# Nanobody variants against translation initiation factor IF-1

A tyrosine, sharing a loop with an aspartate, a leucine and an asparagine, marked the modeled binding site on translation initiation factor IF-1 from Petrotoga mobilis. All structures and binding effects described here were computed, and none was measured in an experiment.

Target sequence: MAKKDVVVMQGYIIEALPNANFKVKLDNGHEILAHISGRMRKNFIKILPGDRVTVEVSVYDLNKGRIVKREKVNKD

Starting nanobody sequence: DVQLVESGGGLVQAGGSLRLSCAASGFTFSDYRMYWGRQAPGKGREWVSDIKPKSGKTYYASSVKGRFTISRDNAKNTLYLQMNNLKPEDTALYYCVKIYKGGGGKLFGVWGQGTQVTVSS

Residues were numbered sequentially along each chain, without an antibody scheme. At the start, binder framework residues R45 and W47 made backbone-to-backbone hydrogen bonds with target V8, and W47 also lay against target M9, D27 and N28. Binder R33, D50 and Y59 gathered around target N28, while CDR3 met the target loop at Y60, D61 and L62.

## Trial 1: I99V

Binder I99, in CDR3, only grazed target L62. Scored against the target, variant I99V showed essentially no change in predicted affinity, so the start remained the running best. Valine made no lasting target contact, and the missing methyl group had probably contributed little.

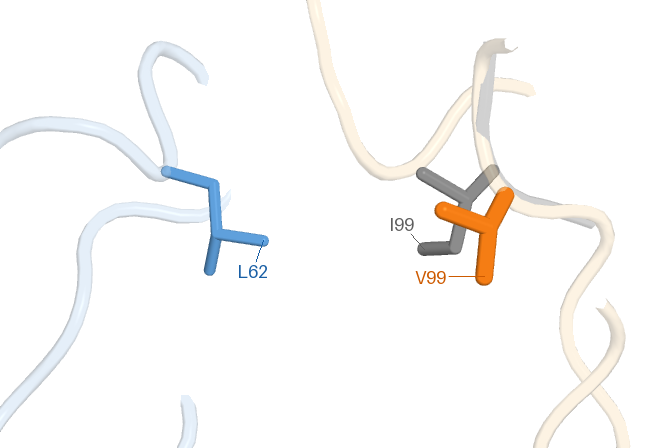
I99V near target L62, with the old side chain in gray, the new one in orange and the target in blue. Throughout, dashed lines are the polar contacts of just the one model drawn; the text goes by what most predictions agree on, which may be fewer bonds.

## Trial 2: I99R and G109M

In CDR3, binder I99 brushed target L62 and binder G109 brushed target V59. The modeled complex suggested that I99R with G109M left binding about level with the running best, and neither was kept. Both new side chains rested on target L62, but binder W111 lost its contact with target V59. These changes may have offset each other.

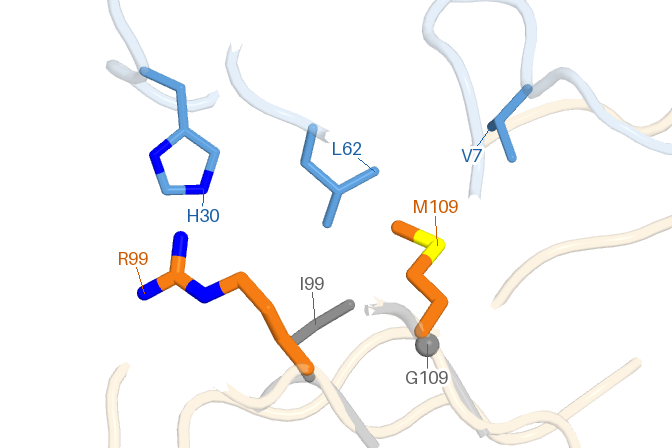
G109M and I99R beside target V7, H30 and L62.

## Trial 3: Y35W and G109F

Binder Y35, in CDR1, scarcely reached target V7, and binder G109 scarcely reached target V59. Y35W with G109F gave a likely better binder, which became the running best.

The tryptophan settled against target V7, and the phenylalanine against target V7, V59 and L62. Binder S62 gained a hydrogen bond to target R52, while binder W111 left target V59. Fuller burial of this hydrophobic patch plausibly helped, though neither mutation could be credited alone.

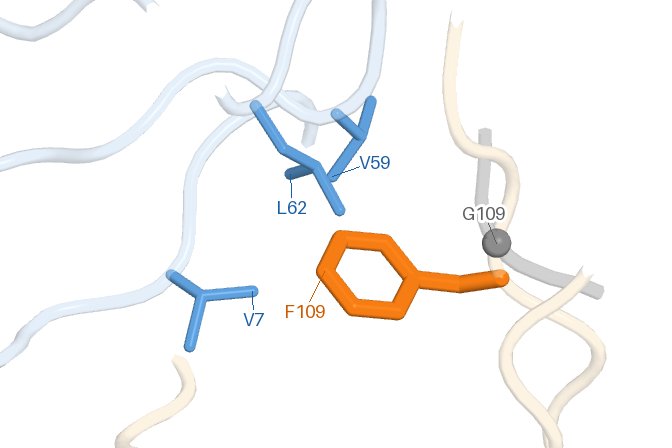
G109F beside target V7, V59 and L62.

## Trial 4: R33Q

Binder R33, in CDR1, donated a hydrogen bond to the backbone of target N28. With R33Q, predicted binding went down, and arginine stayed. Glutamine only skimmed N28, although binder Y59 gained contact with target D27. The shorter side chain probably could not reach the backbone as arginine had.

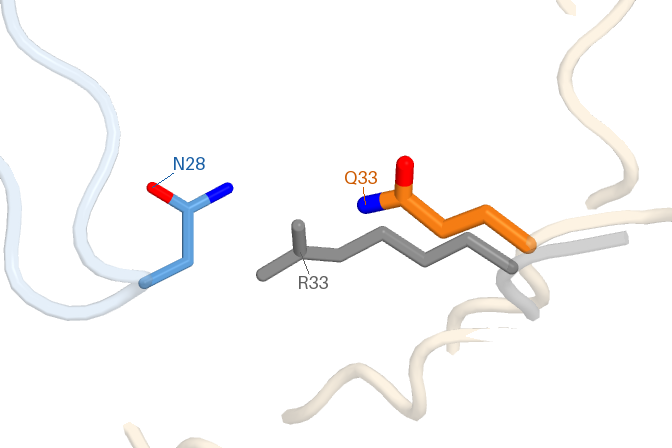
R33Q beside target N28.

## Trial 5: F108L

In the running best, binder F108 in CDR3 made only glancing contact with target V59. Variant F108L showed a gain in predicted affinity and was carried forward.

Leucine lay against target Y60, and its neighbors engaged too. The backbone of binder G105 hydrogen-bonded to target N63, binder K106 met target D61, and binder L107 formed a backbone-to-backbone hydrogen bond with target L62. The bond from binder S62 to target R52 was lost. The smaller side chain may have let CDR3 sit closer along the target loop.

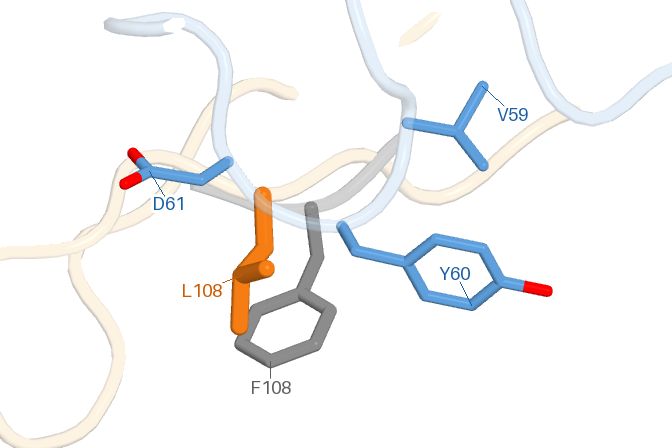
F108L beside target V59, Y60 and D61.

## Trial 6: R33Q in the L108 background

Binder R33 still hydrogen-bonded to the backbone of target N28. The modeled complex suggested that R33Q loosened binding relative to the new running best, so it was dropped. Glutamine again hardly reached N28, supporting the idea that the lost bond mattered in both backgrounds.

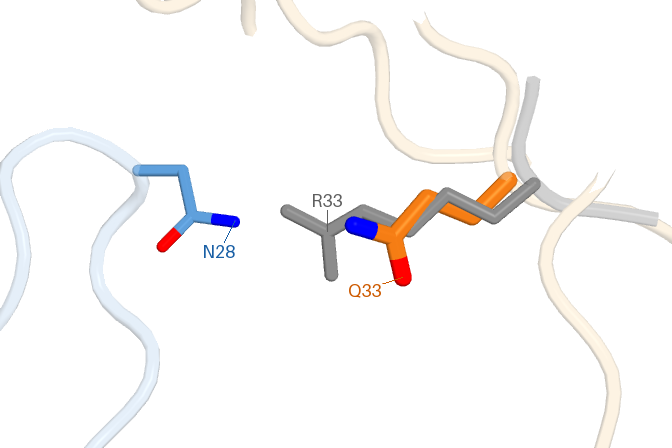
The R33Q mutation with target N28.

## Trial 7: W35N and D50T

Binder W35 lay against target V7 and L62, while binder D50, in CDR2, touched and hydrogen-bonded to target N28. W35N with D50T gave a likely far poorer binder than the running best, and both were discarded.

N35 had no stable target contact, and T50 only grazed target N28. Hydrogen bonds from binder R33 and G105 also vanished, though binder Y59 reached target G29. The pair probably stripped both hydrophobic cover and polar anchoring.

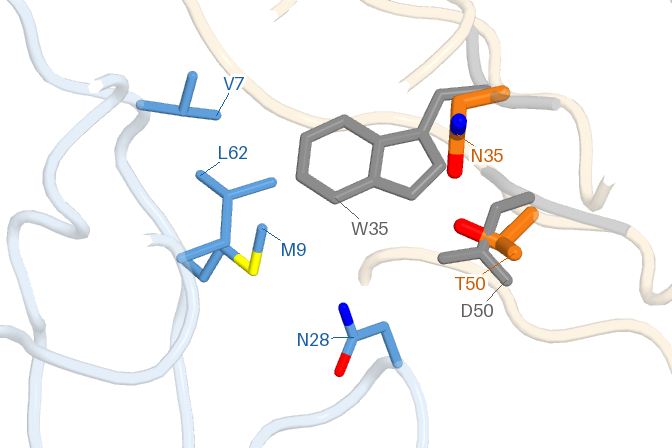
W35N and D50T beside target V7, M9, N28 and L62.

## Trial 8: R33K and D50A

Binder R33 and D50 both hydrogen-bonded to target N28. With R33K and D50A, predicted binding fell, leaving the running best in place. Lysine bonded to target H30 instead, alanine hardly met N28, and binder Y59 gained contact with target G29. The new contacts apparently could not replace the bonds to N28.

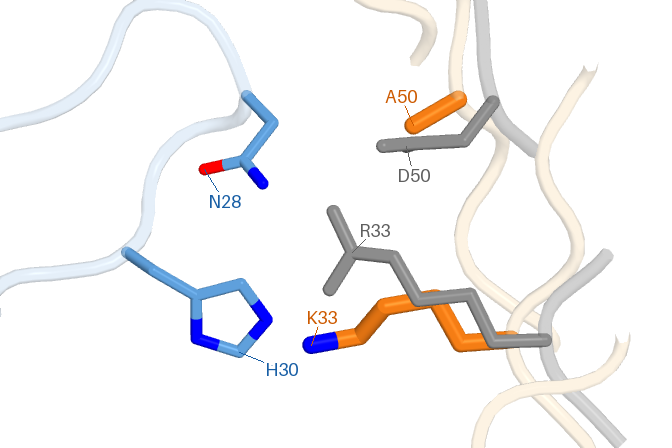
R33K and D50A beside target N28 and H30.

## Trial 9: Y59T and K106R

Binder Y59, in CDR2, rested on target N28, and binder K106 on target D61. The variant with Y59T and K106R showed a loss in predicted affinity and was set aside.

Threonine still touched N28, while arginine formed a salt bridge with D61 and met target N63. Binder L108 shifted from target Y60 to D61, and binder F109 reached both. Binder W35 lost target L62, and binder G105 lost its bond to N63. This rearrangement, or the missing tyrosine ring, may have outweighed the salt bridge.

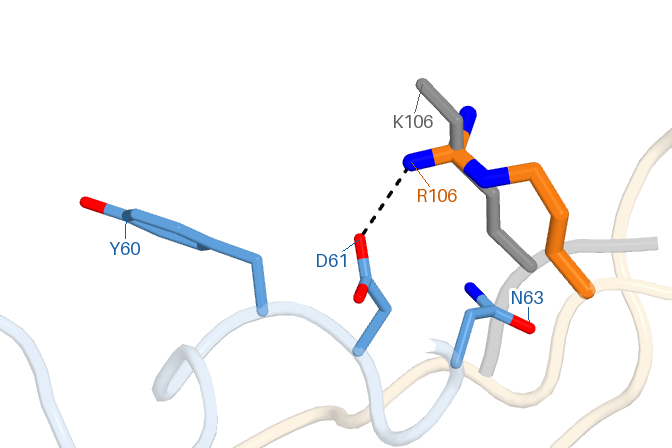
K106R beside target Y60, D61 and N63.

## Trial 10: R33Y and Y59K

Binder R33 bonded to the backbone of target N28, and binder Y59 leaned on the same residue. Modeling suggested that R33Y with Y59K greatly loosened binding, and the running best stood. The variant could not be placed reliably on the target, so no contacts explained the result. Disturbing both partners of N28 was one possible cause.

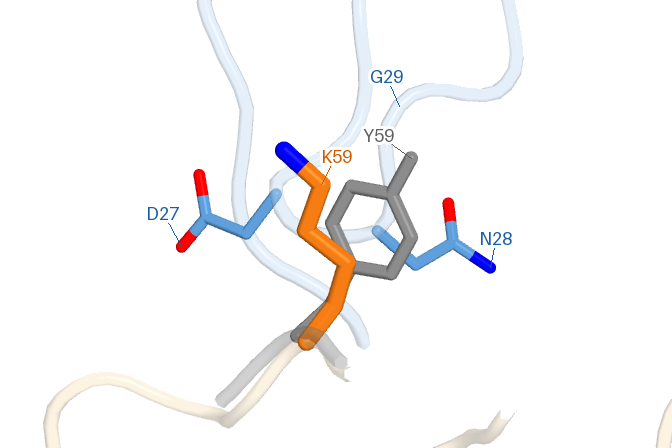
Y59K beside target D27, N28 and G29.

## Trial 11: Y59N and L107Y

Binder Y59 touched target N28, while binder L107 held target L62 through packing and a backbone hydrogen bond. Y59N with L107Y made a likely much poorer binder and was not kept.

N59 touched N28 and bonded to its backbone, but binder R33 lost its own bond there. Y107 stayed against L62 without the backbone bond. Binder G105 lost its bond to target N63, while binder S62 gained one to target R52. The tyrosine may have pushed CDR3 out of alignment, although its effect was not isolated.

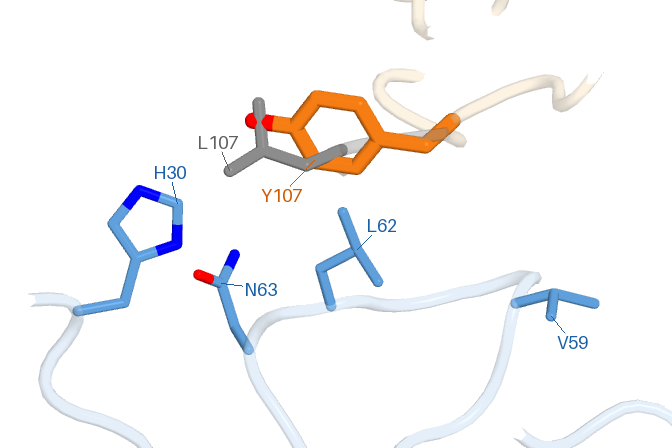
L107Y beside target H30, V59, L62 and N63.

## Trial 12: P53G and K106R

Binder P53, in CDR2, had no persistent target contact, and binder K106 lay against target D61. With P53G and K106R, predicted binding went down, and both were dropped. Glycine likewise made no lasting contact and arginine still touched D61, but binder R33 lost its bond to target N28. Trading rigid proline for flexible glycine may have unsettled the neighboring loops.

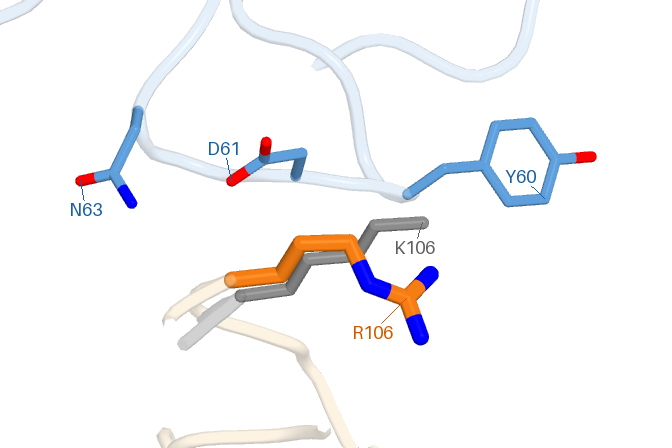
K106R with target Y60, D61 and N63.

## Trial 13: D50N and F109A

Binder D50 touched and hydrogen-bonded to target N28, and binder F109 covered target V7, V59 and L62. The variant with D50N and F109A showed a large gain in predicted affinity and became the running best.

N50 stayed against N28 and now bonded to its backbone, whereas A109 only brushed L62. Binder Y59 gained target G29, and binder L108 left target Y60. Unlike a charged aspartate, asparagine can donate a hydrogen bond to a backbone carbonyl, and its neutrality may have suited the nearby target D27. Alanine may also have eased crowding, but the contributions could not be separated.

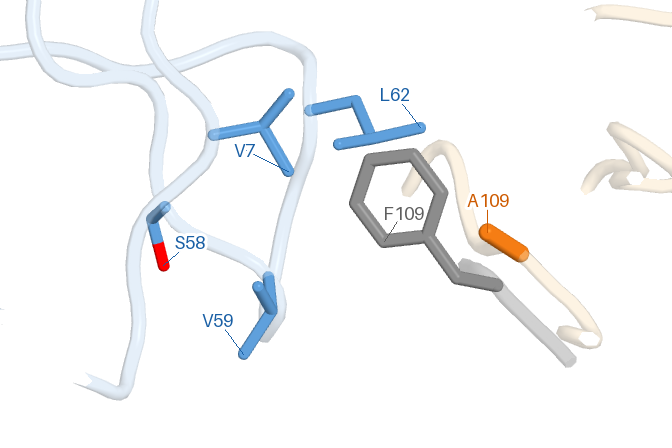
F109A beside target V7, S58, V59 and L62.

## Trial 14: N50S and L107F

Binder N50 bonded to the backbone of target N28. Binder L107 touched target H30 and L62, with backbone hydrogen bonds to target D61 and L62. The modeled complex suggested that N50S with L107F loosened binding, so neither was retained.

Phenylalanine preserved the leucine's contacts and added target N63, and binder L108 regained target Y60. Serine, however, scarcely reached N28, making that lost bond the likelier cause.

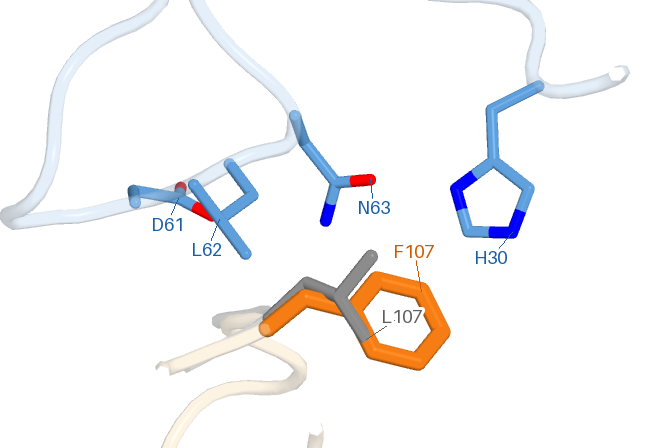
L107F beside target H30, D61, L62 and N63.

## Trial 15: K106Y and A109F

Binder K106 rested on target D61, and binder A109 grazed target L62. K106Y with A109F gave a likely far poorer binder, and the running best was unchanged. No dependable model of the complex emerged, leaving the cause uncertain. Earlier designs had accommodated F109, so the trouble may have been tyrosine replacing a positive charge beside D61, or the combined bulk.

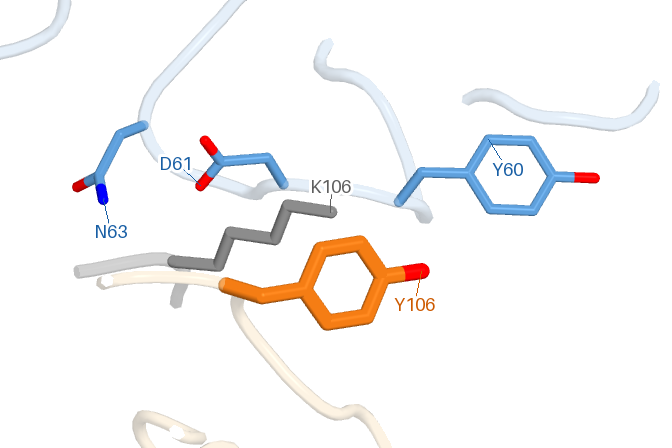
K106Y, laid onto the earlier design's pose, beside target Y60, D61 and N63.

## Trial 16: W35Y and K106V

Binder W35 now lay against target M9 and L62, and binder K106 against target D61. With W35Y and K106V, predicted binding dropped sharply, and the pair was rejected. The variant's placement was too uncertain to read contacts. A smaller ring may have covered less hydrophobic surface, and valine lacked lysine's reach and charge.

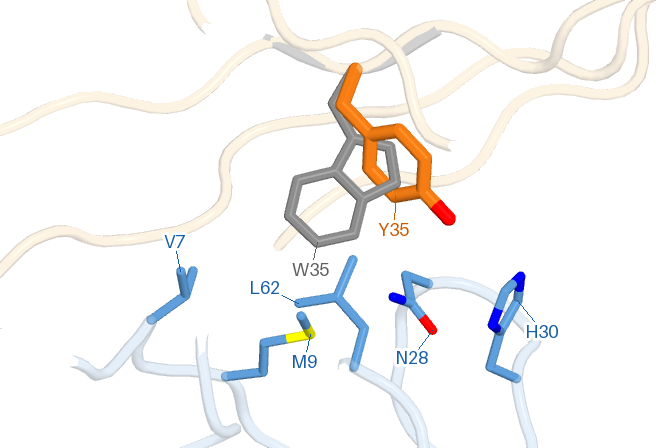
W35Y, superposed on the earlier design's pose, beside target V7, M9, N28, H30 and L62.

## Trial 17: I99Y and K106R

Binder I99 now packed against target L62, while binder K106 touched target D61. The variant with I99Y and K106R showed a large loss in predicted affinity and was discarded. It had no reliable binding geometry to interpret. Arginine at 106 had still allowed a modeled complex in other variants, so a rigid ring at 99 may have crowded L62.

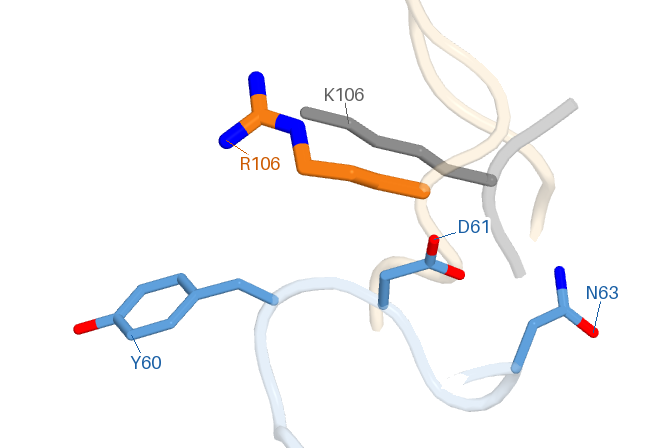
K106R, placed on the earlier design's pose, beside target Y60, D61 and N63.

## The resulting design

The best design overall came from trial 13 and was predicted to bind far better than the start, with a confidently modeled interface. It carried Y35W, D50N, F108L and G109A.

Final sequence: DVQLVESGGGLVQAGGSLRLSCAASGFTFSDYRMWWGRQAPGKGREWVSNIKPKSGKTYYASSVKGRFTISRDNAKNTLYLQMNNLKPEDTALYYCVKIYKGGGGKLLAVWGQGTQVTVSS

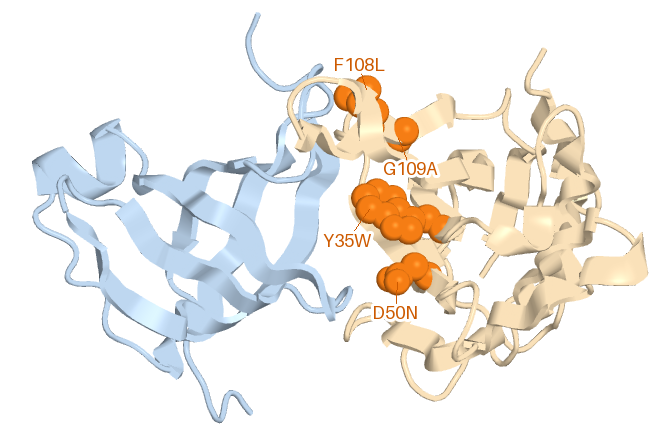
The whole final complex, with the target in pale blue, the binder in pale orange and side chains that differ from the start as orange spheres.

## What this target wants from a binder

The predictions favored backbone pairing in two places: binder R45 and W47 along target V8, and binder G105 and L107 along the target loop from D61 to N63. Hydrophobic side chains supported this pairing, with binder W35 on target M9 and L62, binder I99 and L107 on target L62, and binder W111 on target V7.

Around target N28, the predictions favored an asparagine at binder position 50 that could bond to the backbone, together with the rings of binder W47 and Y59. Arginine outperformed glutamine at binder position 33, although its hydrogen bond was not among the final design's steady contacts.

In CDR3, leucine was preferred to phenylalanine at 108, the only predicted gain traced to a single mutation. Alanine sufficed at 109 alongside N50. Lysine remained the safest choice at 106, facing target D61, though every replacement came with a second mutation.

The predictions disfavored variants with smaller residues at binder position 35, with serine, threonine or alanine at 50, without tyrosine at 59, or with aromatic rings at 99, 106 or 107, all judged from paired mutations. Added packing or a salt bridge did not rescue predicted binding when hydrogen bonds to target N28 or along the CDR3 backbone were lost.